Biochemist: This site mixes exposed aromatic rings and an open strand edge with charged helices, so a binder must cover greasy surface while accommodating polar groups. The target is the bifunctional UDP-glucuronic acid decarboxylase/UDP-4-amino-4-deoxy-L-arabinose formyltransferase of Gammaproteobacteria.

Its sequence, possibly a single domain: MMKAIVFAYHDIGCAGLKALTEAGYDIQAVFTHTDDPGENNFFSSVARIGAELNLPVYAPEDVNHPLWVERLRELQPDIIFSFYYRNLLSDEILSLAPQGGFNLHGSLLPRYRGRAPINWALVNGERETGATLHKMVKRADAGDIVAQHAVAISADDTALTLHRKVCEAAQVVLREALPKLKTVRRPSARKTKPRPVTLAAVRRQTARSTGIKAPPRSTIWCAR

The starting 94-residue minibinder: GRLESSHRIMEDGAIFYLLRLEIELDGREFKITSIMKVDPDESPAEQARRAEHLEGLAEALERAAEEYAGRPDLQRQLRELAREIREAIEELRR

Structural biologist: All structures and outcomes here are computed rather than measured, with each effect judged by comparing predicted interfaces. Initially, the binder's third strand pairs with the target backbone at V57, A59 and E61, and its first helix lies alongside.

Biochemist: Where does the binder mutation F30K land relative to the start?

Structural biologist: Above it in predicted binding, so it becomes the working design. On strand 3, phenylalanine rests against target H65, L67 and W68. Lysine gives that up for a backbone hydrogen bond to target E61. The binder also shifts, and its D26 reaches target H65, so the benefit may come from the new seating.

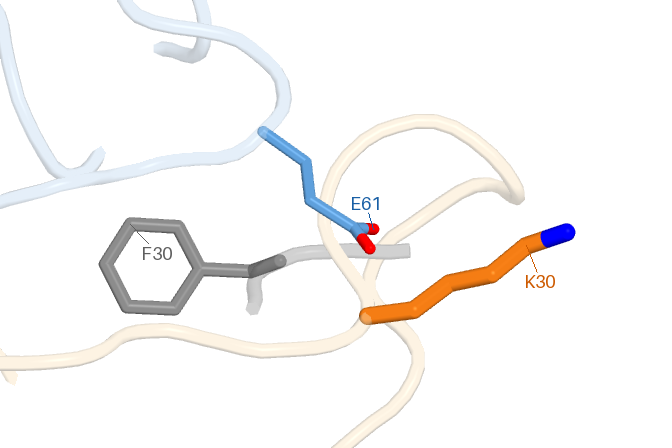
F30K near target E61, with the old binder overlaid on the new pose, the old side chain gray, the new one orange and target residues blue. Only one of the repeated predictions is pictured each time, with dashes for its possible hydrogen bonds; only those that persist from model to model count as bonds in the text.

Biochemist: Does E59R reduce binding?

Structural biologist: No, predicted binding increases, and the mutation is kept. On helix 1, the glutamate sits near another acid, target E74. Arginine turns that likely repulsion into a salt bridge, apparently outweighing its closeness to the positive target R71.

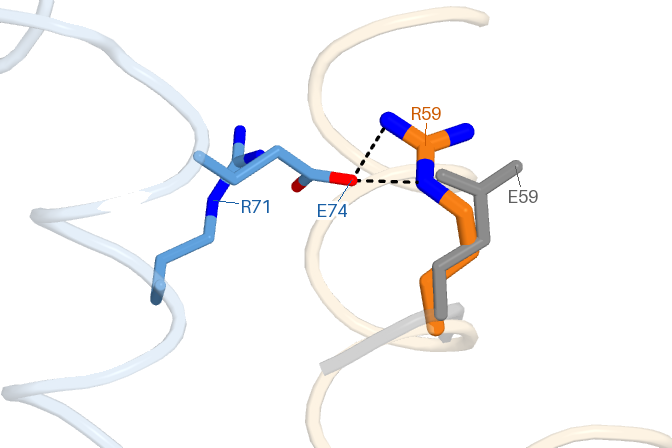
E59R beside target R71 and E74.

Biochemist: Does G56A+R59E outperform the working design?

Structural biologist: No, it is predicted to underperform badly. Alanine, like glycine, only grazes target R71 and E74, while restoring glutamate removes the bridge to E74. That reversal plausibly hurts, though alanine's share cannot be separated.

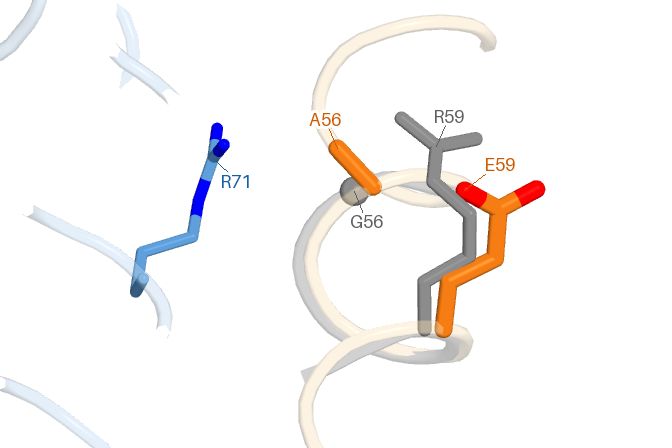
G56A+R59E near target R71, with the old binder overlaid on the new pose.

Biochemist: Characterise the outcome of K30Y.

Structural biologist: Severely impaired binding, as modelled. Tyrosine lies against target D62 and H65, replacing this position's backbone bond to E61. Binder R28 loses its salt bridge to target D62, and binder D26 its bond to H65. The ring may disrupt the polar arrangement that lysine allows.

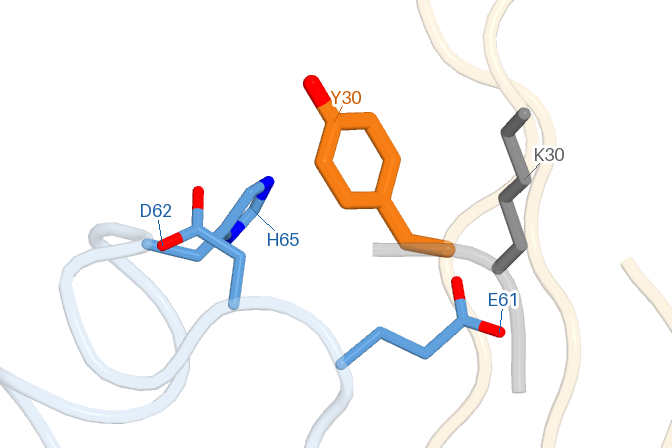
K30Y with target E61, D62 and H65.

Biochemist: Is K37M+L61T better, worse or the same?

Structural biologist: Much worse, by prediction. On strand 3, lysine leans on target E52; methionine touches both A51 and E52 but carries no charge. On helix 1, threonine meets target L67, which leucine only brushes. Losing the charge or the larger hydrophobic side chain could be responsible.

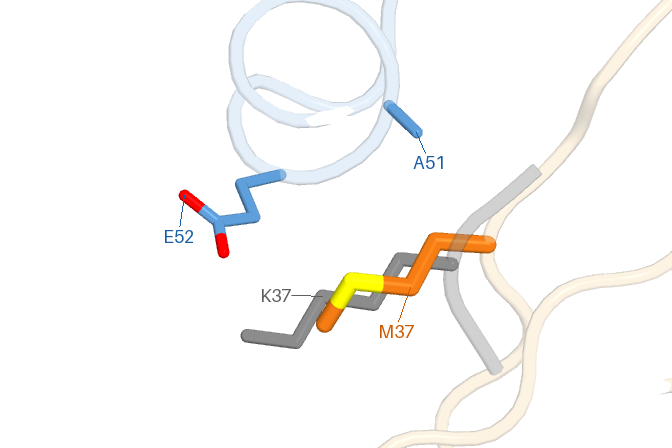
K37M beside target A51 and E52.

Biochemist: Would K37A be a gain or a loss?

Structural biologist: A large predicted loss. The binder can no longer be placed reliably, so there are no new contacts to interpret. Alanine lacks both lysine's reach and its charge, either of which might matter beside target E52.

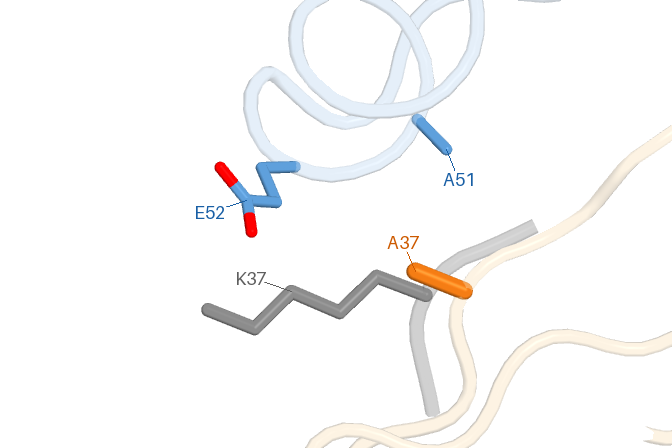
K37A with target A51 and E52.

Biochemist: Where does E29R+H53Y land?

Structural biologist: Far below the working design in the prediction, with no dependable binding arrangement. Binder E29, on strand 3, hydrogen-bonds to target W68 and the backbone of E61 and D62, despite the like charge on E61. Binder H53, on helix 1, covers target P56 and Y58. Arginine probably cannot reproduce the glutamate's bonds, but either mutation could be at fault.

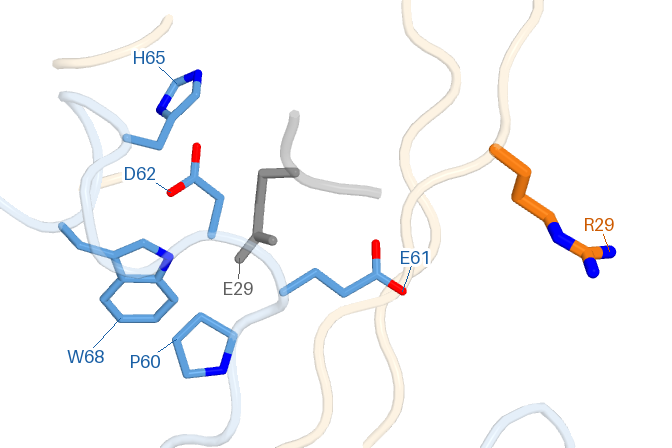
E29R overlaid on the earlier pose, with target P60, E61, D62, H65 and W68.

Biochemist: Does R63E reduce binding?

Structural biologist: Yes, predicted binding falls sharply. This helix 1 arginine forms a salt bridge with target E74. Glutamate breaks it and sits near target E70, presumably exchanging attraction for repulsion.

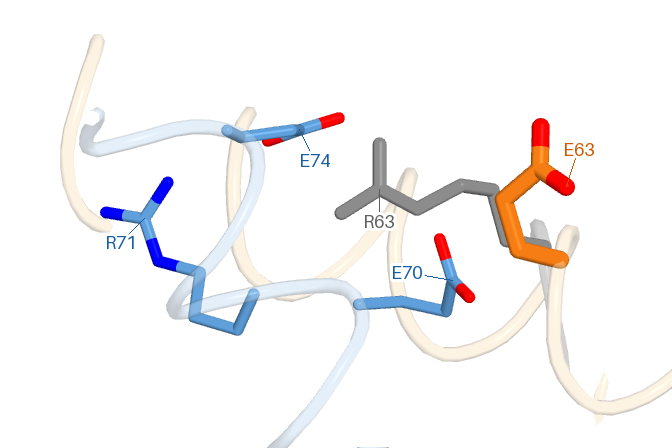
R63E with target E70, R71 and E74.

Biochemist: Does K37L outperform the working design?

Structural biologist: No, it is expected to underperform greatly, and its placement is uncertain. Hydrophobic bulk does not appear to substitute for lysine against target E52. Together with the alanine and methionine designs, this suggests that the positive charge matters.

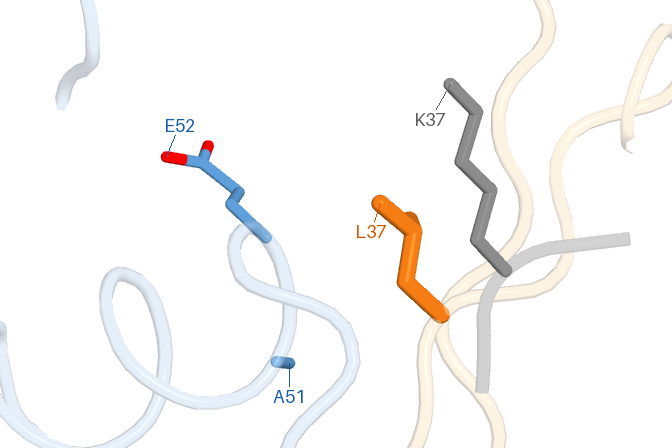
K37L near target A51 and E52.

Biochemist: Characterise the outcome of I32H+E67R.

Structural biologist: Improved predicted binding, and both join the working design. On strand 3, isoleucine touches only target W68. Histidine keeps that contact, adds a hydrogen bond to it, and nestles against target P60, D62 and H65. On helix 1, E67 has no stable partner, whereas arginine lies along target P66 and forms salt bridges with E70 and E92, although target R73 is close. Both look helpful, but neither is tested alone.

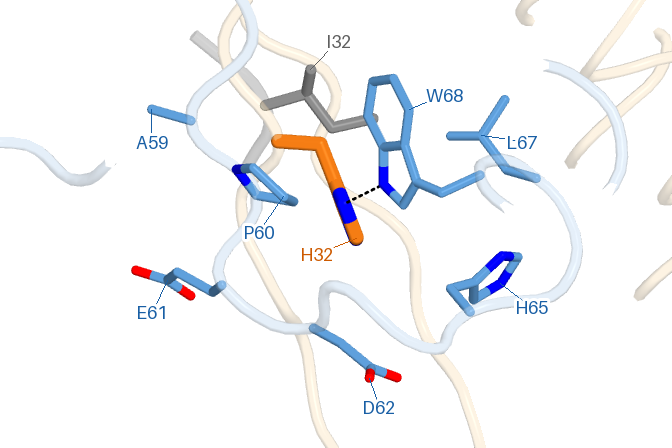
I32H among target residues including P60, D62, H65 and W68.

Biochemist: Is S34I better, worse or the same?

Structural biologist: About the same in predicted binding, so serine stays. Either side chain rests on target Y58 from strand 3, and the added bulk finds no new partner.

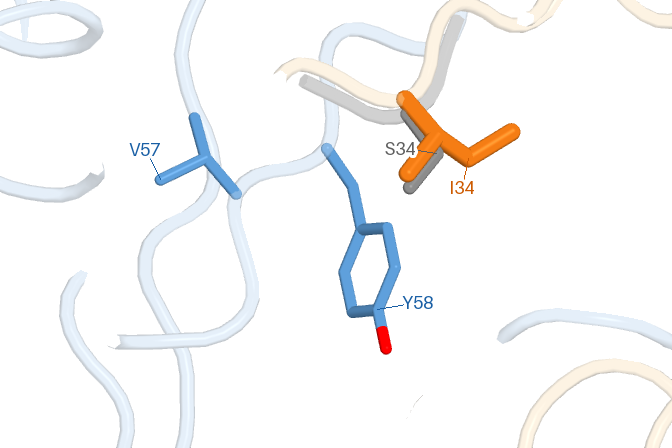
S34I beside target V57 and Y58.

Biochemist: Would L18V+A60V be a gain or a loss?

Structural biologist: A heavy loss, as computed. On strand 2, leucine skims target F42 and F43, while valine settles against F43. On helix 1, replacing alanine trades target E70 for L67 and retains R71. Elsewhere, binder I23, K30 and H32 lose contact with target H65, E61 and D62, respectively. The branched side chains may disturb the fit, but their effects cannot be disentangled.

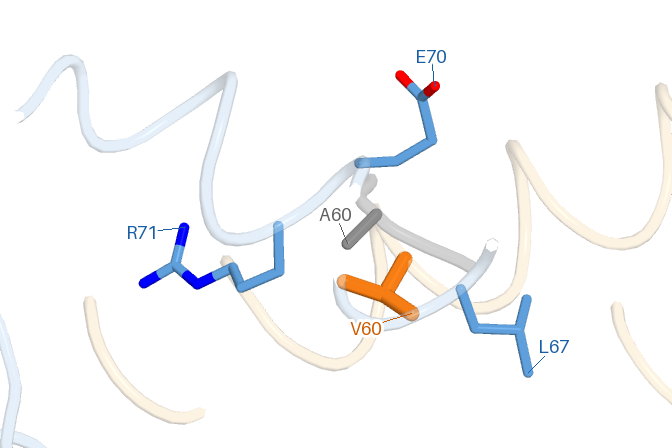
A60V with target L67, E70 and R71.

Biochemist: Where does T33W land?

Structural biologist: On par with the working design in the prediction, so it is not adopted. Tryptophan preserves strand 3's backbone pairing with target A59 and adds packing against T34 and A59. Helix 1 meanwhile loses contacts with target N54 and L55, possibly cancelling any benefit.

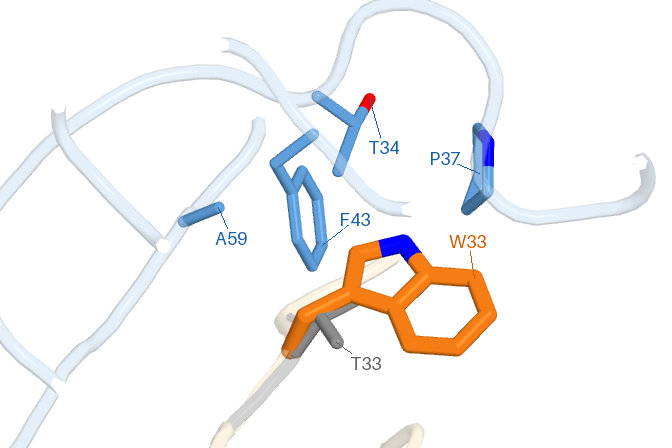
T33W with target T34, P37, F43 and A59.

Biochemist: Does K30I+L57Y reduce binding?

Structural biologist: Yes, modelled binding drops steeply. Binder position 30 switches from target E61 to H65. On helix 1, leucine touches target W68, and tyrosine extends to Y58 and L67 as well. Losing lysine echoes K30Y, though the larger ring at 57 could also be costly.

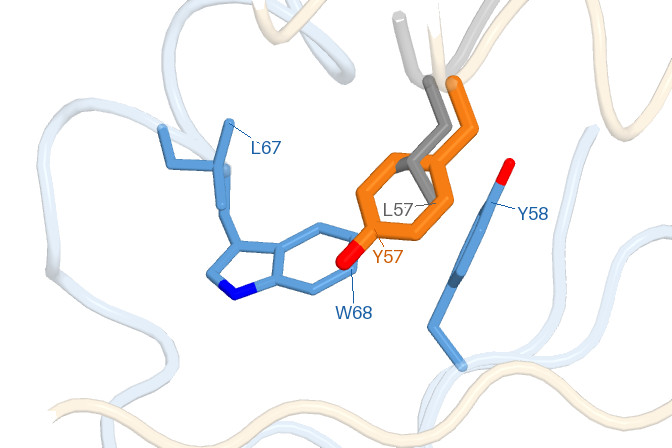
L57Y with target Y58, L67 and W68.

Biochemist: Does R59K outperform the working design?

Structural biologist: No, they are predicted to perform alike, and arginine stays. Lysine scarcely reaches target E74, giving up the salt bridge but also the close approach to target R71. The earlier gain here may therefore owe more to replacing a negative charge with a positive one than to that particular bridge.

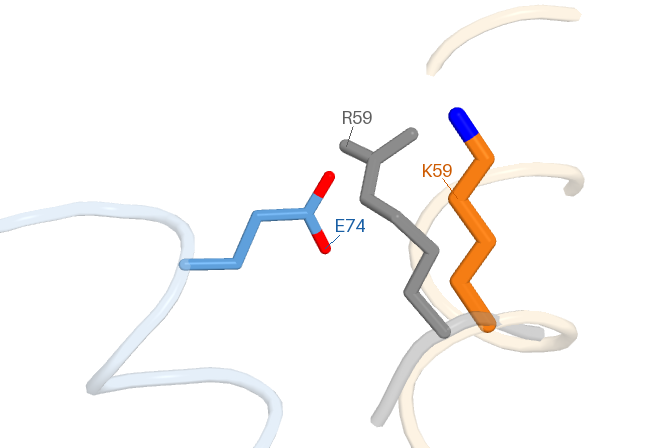
R59K near target E74.

Biochemist: Which design is best overall?

Structural biologist: The one carrying F30K+I32H+E59R+E67R. It is predicted to bind far better than the start, with a confidently modelled interface.

Its sequence: GRLESSHRIMEDGAIFYLLRLEIELDGREKKHTSIMKVDPDESPAEQARRAEHLEGLARALERAAERYAGRPDLQRQLRELAREIREAIEELRR

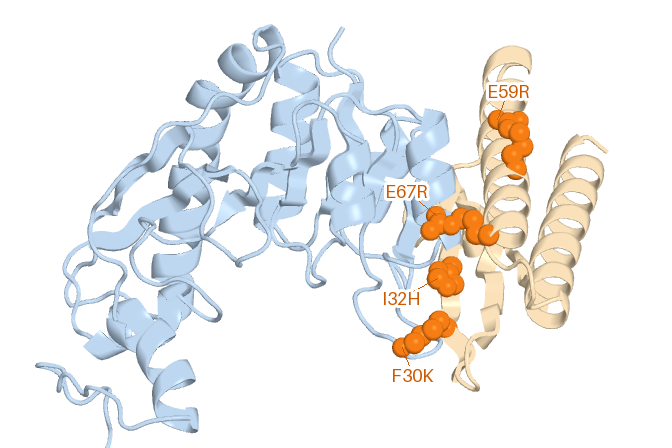
The final complex, with the target pale blue, the binder pale orange and side chains that differ from the start as orange spheres.

Biochemist: What does this target want from a binder?

Structural biologist: The predictions favor a paired strand with hydrophobic cover and well-placed positive charges. Binder K31, T33 and I35 pair with the target backbone, F16 and I35 cover target F43, and L57 and L61 meet target W68 and L67. On strand 3, the favored side chains are lysines at 30 and 37, beside target E61 and E52. Histidine at 32, hydrogen-bonded to target W68, is favored together with arginine at 67. Helix 1 does best presenting positive residues to target E70, E74 and E92: arginine or lysine at 59, and arginines at 63 and 67.

The predictions argue against acids at binder positions 59 and 63, aromatic rings at 30, and nonpolar replacements at 37. Extra bulk at 33 or 34 is tolerated but brings no predicted gain.